Designing a minibinder for an Abi family protein

One arginine stands out at the site examined here, a long, positively charged side chain among mostly nonpolar neighbours. It belongs to the target, an Abi family protein from Bacteroidota, or possibly one domain of it.

Target sequence: MSQFEVVLRNSLNTVLTSHFADPDWIIHQKTGFMKHHSLKHSHYFLKTCVEKTETKLIRKGISVTSGKIIADQTFGFWLAFFLSHHYSLVGGQPIHLFPYKPSAENRASIHDKLHTIKNFRNRVNHCEPLCFSAINIDCTYALHIKTKIYDLVQWVNPTLVSFFEEIDNIEGKIKKVDNL

The starting binder has 75 residues and two helices: MTREEIREAYERRAPQIYALMQQDLDEAERRLKSHPDAGDPSFQLGAALFLGAMRTAVDDLFDAQMERAERRRRQ

A model of the two together, with the target as the first chain:
């Protein structure tokens, strides 16, 4: 997991720990919200992920703790808390990571932006050099990802946007490529 | 210059371009640690999201460029 994924995970864990008043919610909610009947069609994704980790730890003779379970989950586990069926079951608490979110935006907007940022690697790897084949087009995708990052940062703490704009030099680096 | 010549020139320059990106991110991190709001939880989250997302994007772009260059050398 990247640095931003680790921070998002830790922030969500803090919010959910407070919501359930339980530092071990990830173990205890296997018999709570994670088995709610509305999750049958998605095959109880969160519960299954937790059980998979527990099985792995048991086979290795390692004690099962909430901290080890949390650390073993992929970013997809944490991103899933912004999907409507999981989000509603935890009382919409993940929204509190973004206290400056515009009223017109919602959990779906956040999920889309996080998912797009997560998938940047896959798109870059599947394409020949984005900056070469159609430099005006390929560089647009990198700028699009930057825009989504800035939106999320603004929704967390808007004073950071101007700070990062002072030191953000992606357009300048693209221009250096154009002058080769 | 042909499109192929431009691609090869960019691939030769890619390490320098990514070094410039890394220097900017390192400078950003130094400034955030000394920022007056460094103790504020929302500032900490926003800073971590920006730096983490940008470092991931820079690393992925660099890795993709190096993998493409290696693939071309094997051909």
């Amino acid at each position: 997991m990247s640095q931003f994924e680790v921070v998002l995970r830790n922030s969500l864990n803090t919010v959910l720990t407070s919501h359930f008043a339980d530092p071990d919610w990830i173990i205890h909610q296997k018999t709570g919200f994670m088995k709610h009947h509305s999750l049958k069609h998605s095959h109880y994704f969160l519960k299954t992920c937790v059980e998979k980790t527990e099985t792995k730890l048991i086979r290795k003779g390692i004690s099962v703790t909430s901290g080890k379970i949390i650390a073993d989950q992929t970013f997809g586990f944490w991103l899933a808390f912004f999907l409507s069926h999981h989000y509603s079951l935890v009382g919409g608490q993940p929204i509190h990571l973004f206290p400056y979110k515009p009223s017109a935006e919602n959990r779906a907007s956040i999920h889309d932006k996080l998912h797009t940022i997560k998938n940047f690697r896959n798109r870059v790897n599947h394409c020949e050099p984005l900056c070469f084949s159609a430099i005006n087009i390929d560089c647009t995708y990198a700028l699009h990802i930057k825009t989504k990052i800035y939106d999320l940062v603004q929704w967390v703490n808007p004073t950071l946007v101007s700070f990062f704009e002072e030191i953000d030099n992606i357009e300048g680096k693209i221009k250096k490529v154009d002058n080769l | 210059m042909t499109r192929e010549e431009i691609r090869e020139a960019y691939e030769r320059r890619a390490p320098q371009i990514y070094a410039l990106m890394q220097q900017d991110l390192d400078e950003a991190e130094r400034r955030l640690k000394s920022h007056p709001d460094a103790g504020d939880p929302s500032f900490q989250l926003g800073a971590a999201l920006f730096l983490g997302a940008m470092r991931t994007a820079v690393d992925d772009l660099f890795d993709a460029q190096m993998e493409r260059a290696e693939r071309r050398r094997r051909q």

That arginine is the target's R121. All structures and all gains or losses in binding below are computed predictions, not measurements. Each step changes the binder and is compared with the parent sequence, the best design up to that point.

Step 1. The starting binder has no reliable placement on the target, so no contacts can be assigned to it. What follows from changing R to E at position 3, in the first helix, and L to Q at position 49, in the second?

Result: The modelled interface deteriorates, and both changes are dropped. The placement stays uncertain, so contacts cannot explain the loss.

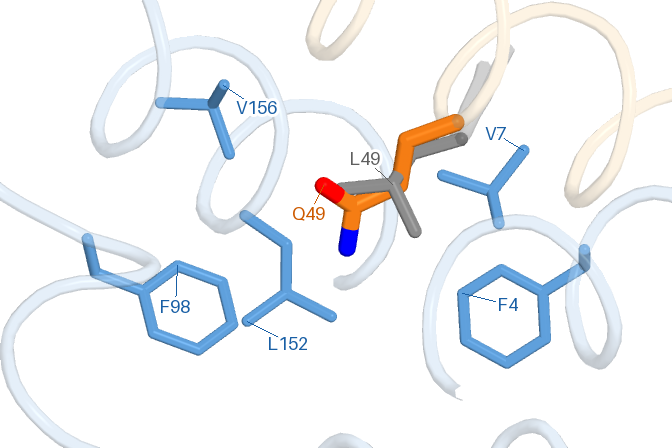
L to Q at position 49 near target F4, V7, F98, L152 and V156, with the old side chain gray, the new one orange and target residues blue. Only one of the repeated predictions is pictured each time, with dashes for its possible hydrogen bonds; the text goes by what most predictions agree on, which may be fewer bonds.

Step 2. What about A to Y at position 64, which puts a large ring late in the second helix, where the alanine has no assignable partner?

Result: The score is essentially level, and the alanine stays. The binder still has no dependable position, so little can be learned about this site.

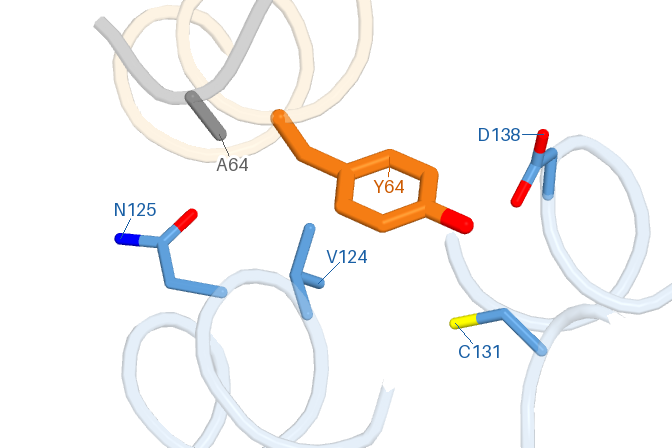
A to Y at position 64, with target V124, N125, C131 and D138.

Step 3. Near the end of the first helix sits another residue with no established contacts. How does L to M at position 32 fare?

Result: The modelled interface improves, and M32 enters the parent sequence. The binder now has a credible placement, with the methionine against target L160 and F163. Its flexible, unbranched side chain may fit this nonpolar patch more easily than leucine.

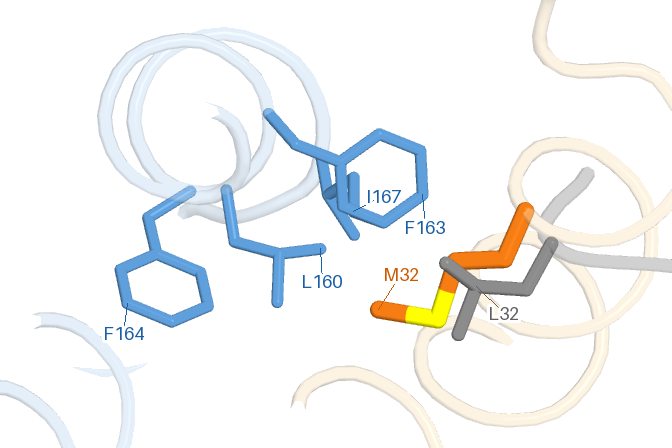
L to M at position 32, with target L160, F163, F164 and I167.

Step 4. Binder G52, in the second helix, only grazes target Q3 and F4. What does G to A at position 52 do?

Result: The design is superior by the score, and A52 is kept. The added methyl group rests on Q3 and F4, although binder T56 leaves target S2. Alanine probably fills a small gap, and it also favors a helix more than glycine does.

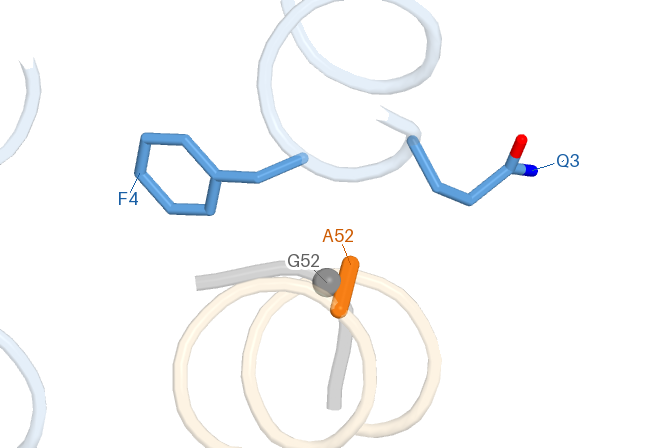
G to A at position 52, with target Q3 and F4.

Step 5. Binder M54, in the second helix, lies against target I167. What happens with M to R at position 54?

Result: The modelled interface deteriorates sharply, and methionine stays. The binder can no longer be placed with confidence. A likely cause is the cost of bringing a charge into nonpolar surroundings.

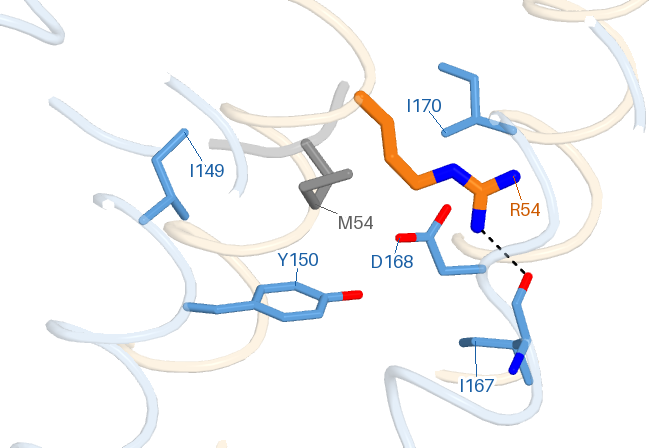
M to R at position 54, with target I149, Y150, I167, D168 and I170.

Step 6. Binder L49 touches target F4 and V7, while M54 touches I167. How do L to I at position 49 and M to V at position 54 work together?

Result: The pair is inferior by the score and is discarded. I49 meets target F4 and V153, and V54 meets I149, while binder L45 loses target S11 and binder A53 loses F4. Both new residues branch close to the backbone, which may suit this helix poorly, but their effects cannot be separated.

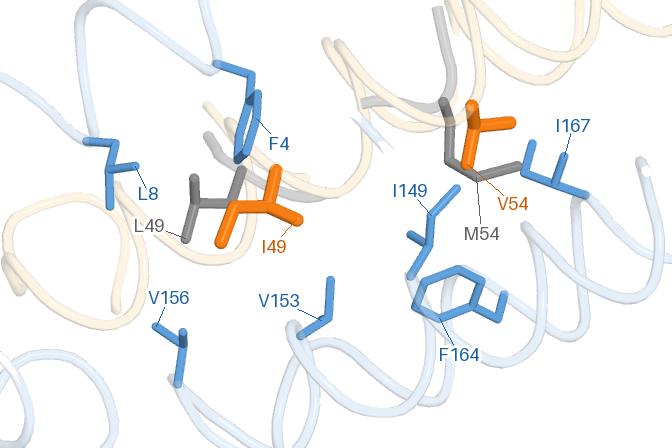
L to I at position 49 and M to V at position 54, with target F4, L8, I149, V153, V156, F164 and I167.

Step 7. Late in the second helix, binder E67 brushes target N125. What comes of E to H at position 67?

Result: The modelled interface is about as good as before, so the parent sequence stands. H67 finds no lasting partner. Elsewhere binder I6 gains target I135 and binder M54 loses I167. Position 67 seems too peripheral to matter much.

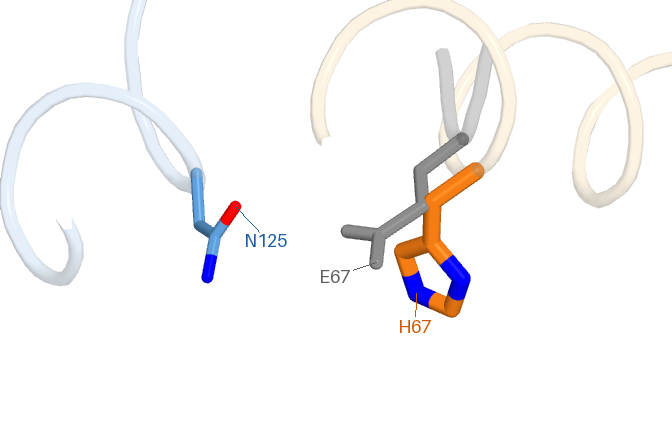
E to H at position 67, with target N125.

Step 8. Binder F50 sits among target V153, F163, F164 and I167, and A52 rests on Q3 and F4. What is the effect of F to Y at position 50 with A to I at position 52?

Result: By the score this design is far inferior, and neither change survives. The binder's placement becomes uncertain. The tyrosine hydroxyl may be unwelcome in a nonpolar pocket, or isoleucine may be too bulky, or both.

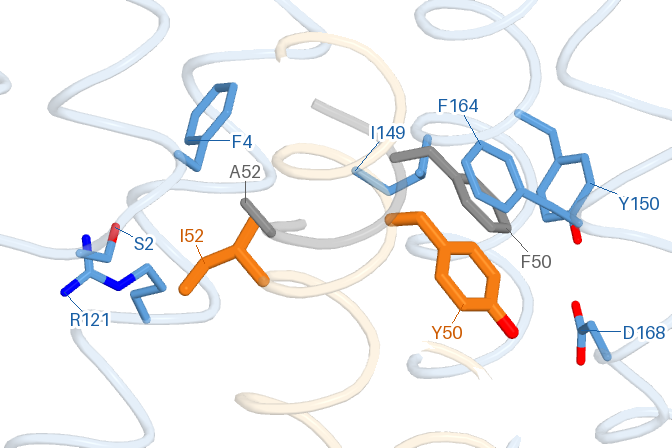
F to Y at position 50 and A to I at position 52, with target S2, F4, R121, I149, Y150, F164 and D168.

Step 9. At the start of the second helix, binder S42 hydrogen-bonds to target N157, and F43 lies on N157, T159 and L160. What about S to Q at position 42 and F to L at position 43?

Result: There is a large deterioration in the modelled interface, and both are rejected. No reliable placement remains. Glutamine may be too long for the serine's hydrogen bond, and leucine covers less surface than phenylalanine, but neither is tested alone.

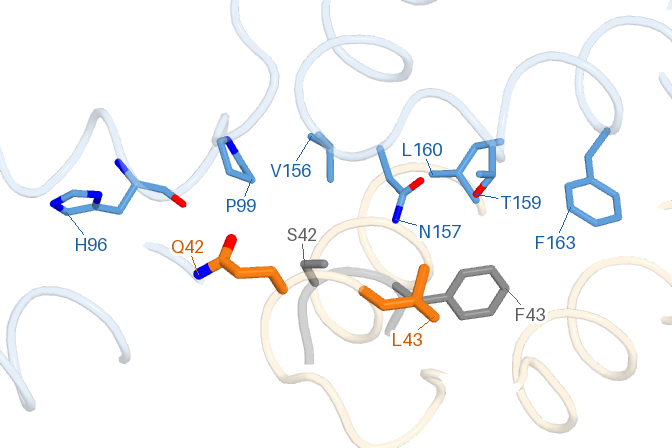
S to Q at position 42 and F to L at position 43, with target H96, P99, V156, N157, T159, L160 and F163.

Step 10. In the first helix, binder R13 touches target V177 and forms a salt bridge with D178. In the second, A57 hardly reaches target F120. What follows from R to K at position 13 and A to L at position 57?

Result: The modelled interface improves greatly, and both changes join the parent sequence. K13 keeps the arginine's contacts, while L57 settles against F120 and K146. Binder M54 loses target I167. Leucine filling empty space is a plausible explanation, though the gain belongs to the pair.

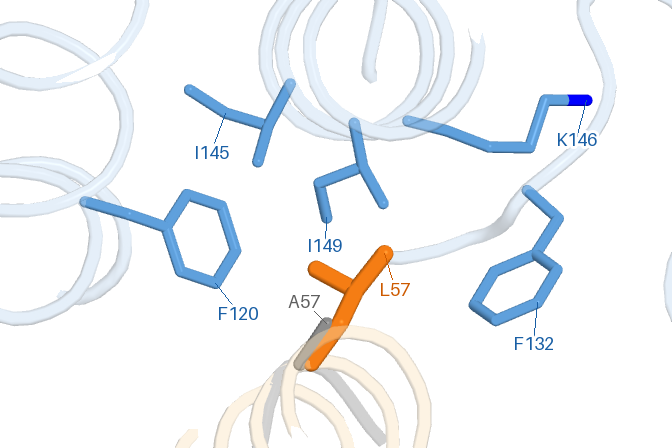
A to L at position 57, with target F120, F132, I145, K146 and I149.

Step 11. One helical turn further on, binder L61 touches L130 in a target loop. How does L to F at position 61 turn out?

Result: The design is much inferior by the score, so leucine remains. F61 lies against the acidic target D138 instead. Binder L57 gains target I145, but binder L20, D40 and F50 lose their contacts with target K176, N157 and F163, respectively. Such distant losses suggest that the ring disturbs how the whole binder sits.

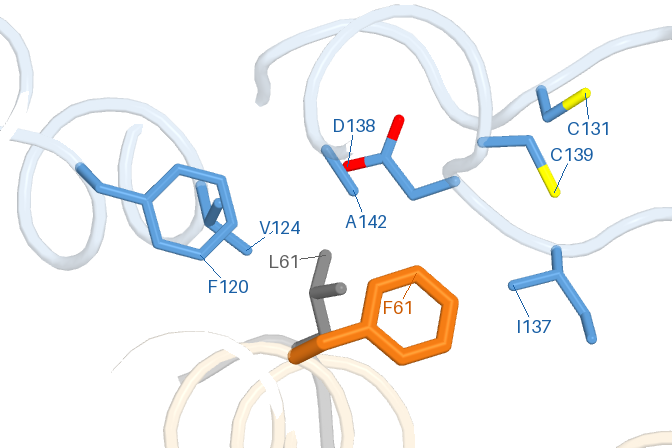
L to F at position 61, with target F120, V124, C131, I137, D138, C139 and A142.

Step 12. Binder R3 has no persistent partner, whereas D60 lies against target F120 and R121 and forms a salt bridge with the latter. What happens with R to Y at position 3 and D to A at position 60?

Result: The modelled interface deteriorates badly, and both changes are dropped. Y3 has no steady contact either, and A60 touches F120 and V124 with no salt bridge. The binder shifts, its first helix gaining target L180 and I167 but losing K176 and V177. Removing the carboxylate is the likelier cause, though it is not isolated.

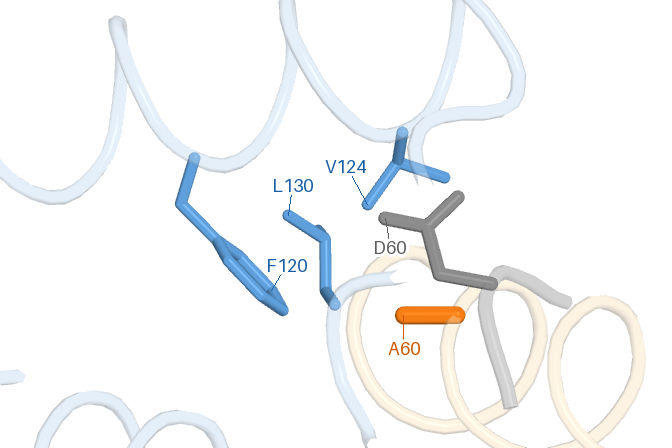
D to A at position 60, with target F120, V124 and L130 and the old binder overlaid on the new pose.

Step 13. Binder F50 now contacts target Y150, V153, F163, F164 and I167. What does F to Q at position 50 do on its own?

Result: The score marks it as far inferior, and phenylalanine is retained. Q50 holds only V153 and F164. Binder M54 trades target I149 for F164, binder F43 leaves target N157, and binder R31 loses its salt bridge to target E166. The pocket appears to want a large, wholly nonpolar side chain, which also fits the tyrosine in step 8.

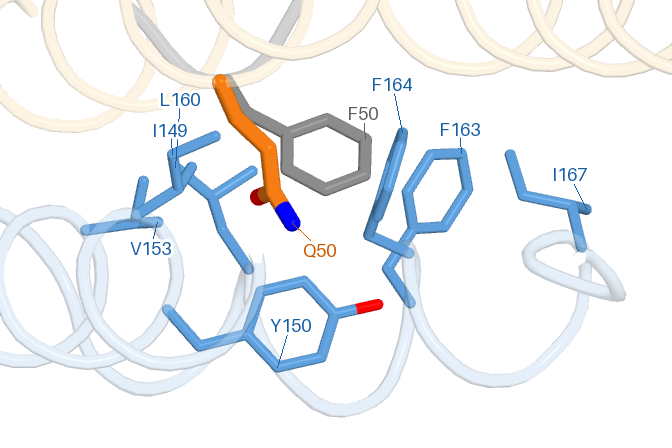
F to Q at position 50, with target I149, Y150, V153, L160, F163, F164 and I167.

Step 14. Along the first helix, binder M21 touches target I170 and K173, and A28 skims F163 and E166. What comes of M to L at position 21 and A to M at position 28?

Result: The modelled interface deteriorates, leaving the parent sequence as it is. L21 adds target I174, and M28 reaches F164, I167 and D168. The binder moves, however, gaining some contacts near its N terminus while K13 and Q16 leave target V177 and L20 leaves K176. Extra bulk at position 28 may push the helix out of place.

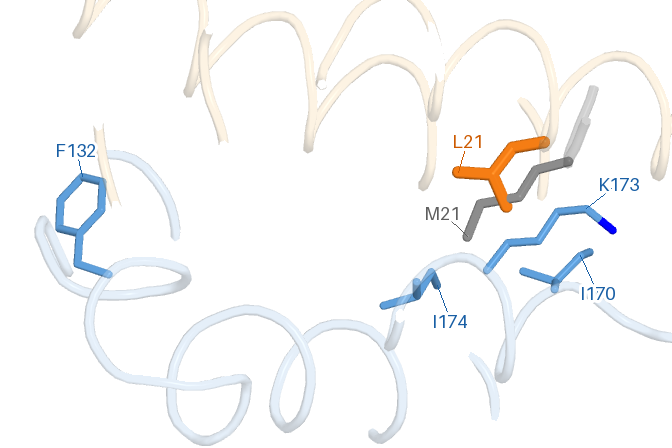
M to L at position 21, with target F132, I170, K173 and I174.

Step 15. Binder L57 rests on target F120 and K146. What is the effect of L to F at position 57?

Result: The two designs are about equal by the score, and leucine stays. F57 keeps both partners and adds target A142, I145 and I149, while binder F43 gains target F163. There is evidently room for a ring, but the extra contacts bring no predicted benefit, perhaps because leucine already fills the space adequately.

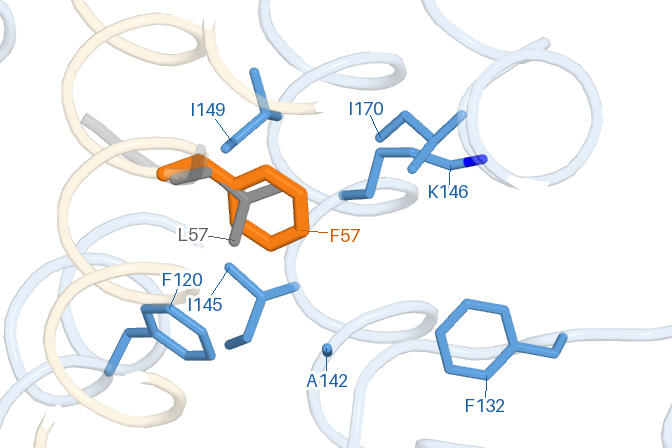
L to F at position 57, with target F120, F132, A142, I145, K146, I149 and I170.

Step 16. Binder L25 lies on target I167, and A28 is just within reach of F163 and E166. What about L to Y at position 25 with A to I at position 28?

Result: A steep deterioration of the modelled interface follows, and neither is kept. Y25 has no stable partner, and I28 takes over I167 as the binder shifts. Some contacts form elsewhere, but binder D40 and F43 lose target N157, and binder Q16 loses V177. As in step 14, crowding at position 28 is possible, but a second change clouds the inference.

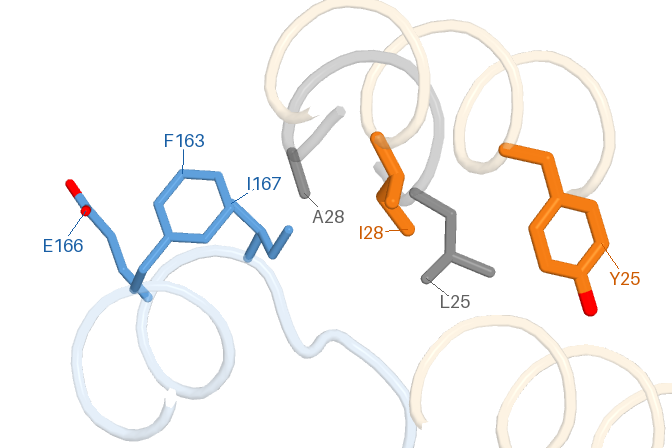
L to Y at position 25 and A to I at position 28, with target F163, E166 and I167.

Step 17. Binder S42 hydrogen-bonds to target N157, while R68 hydrogen-bonds to the backbone of target C127 and touches P129. How do S to T at position 42 and R to Q at position 68 fare?

Result: The modelled interface is largely unchanged, and the parent sequence stands. T42 preserves the hydrogen bond, whereas Q68 only brushes target V124, N125, C127 and E128. Binder I17 and F43 gain target V177 and F163, respectively. Either small hydroxyl side chain seems to serve at position 42, and the arginine's bond looks dispensable.

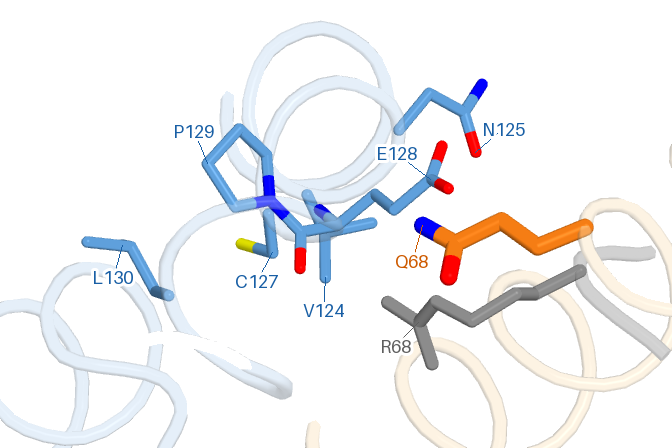
R to Q at position 68, with target V124, N125, C127, E128, P129 and L130.

Step 18. Binder Y10 touches target L130, C131 and I137, and A53 touches F4 and I149. What follows from Y to L at position 10 and A to N at position 53?

Result: The design is superior by the score, and both changes are kept. L10 has no steady target contact. N53 retains the alanine's partners, adds I117 and hydrogen-bonds to R121. The binder shifts, with A28, M32 and L45 gaining target F163, L160 and V7, respectively. Binder L49 leaves V7, A52 leaves Q3, and D60 gives up its salt bridge to R121. The new hydrogen bond may help, as may the room freed by removing tyrosine.

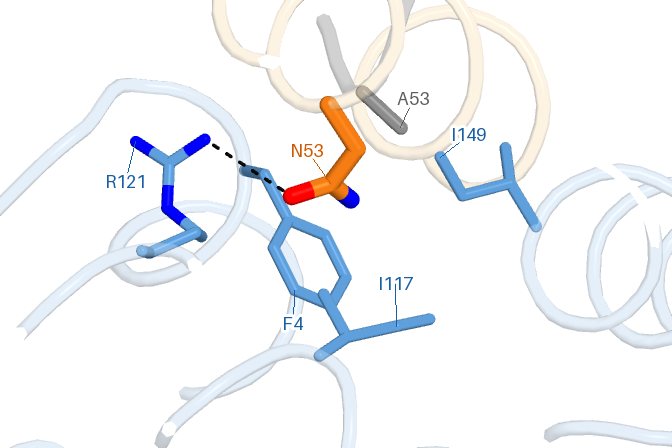
A to N at position 53, with target F4, I117, R121 and I149.

The best design overall is the one from step 18. It carries L10, K13, M32, A52, N53 and L57, is far superior to the start by the score, and has a confidently predicted interface.

Final sequence: MTREEIREALERKAPQIYALMQQDLDEAERRMKSHPDAGDPSFQLGAALFLANMRTLVDDLFDAQMERAERRRRQ

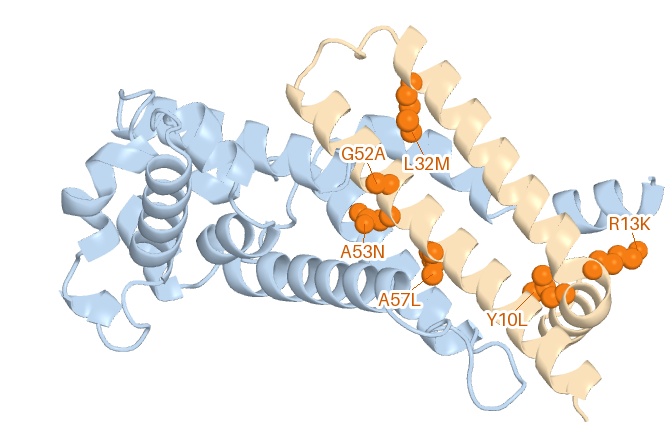
The final complex, with the target pale blue, the binder pale orange and side chains that differ from the start as orange spheres.

What does this target want from a binder? The predictions favor a nonpolar core along the binder's second helix. It has phenylalanine at position 50 against target Y150, V153, F163, F164 and I167, methionine at 54 by target I149, and leucine or phenylalanine at 57 against target F120. Binder L49 and the small A52 cover target F4, and leucine is preferred to phenylalanine at 61. On the first helix, methionine at 32 suits target L160 and F163, with binder L25 and A28 close by.

Polar groups are favored where they have partners. In the final model, target R121 hydrogen-bonds to binder N53, T56 and the backbone of A52, while binder D60 bonds to the backbone of target L130 and C131. Binder D40 and S42 engage target N157, and binder K13 and D24 pair with target D178 and K173.

The predictions argue against glutamine at position 50, arginine at 54 and phenylalanine at 61. Evidence from paired changes also warns, less firmly, against tyrosine at 50, bulk at 25, 28 or 52, and loss of F43 or D60. Additional contacts alone do not ensure stronger predicted binding, especially when they come with a displaced helix.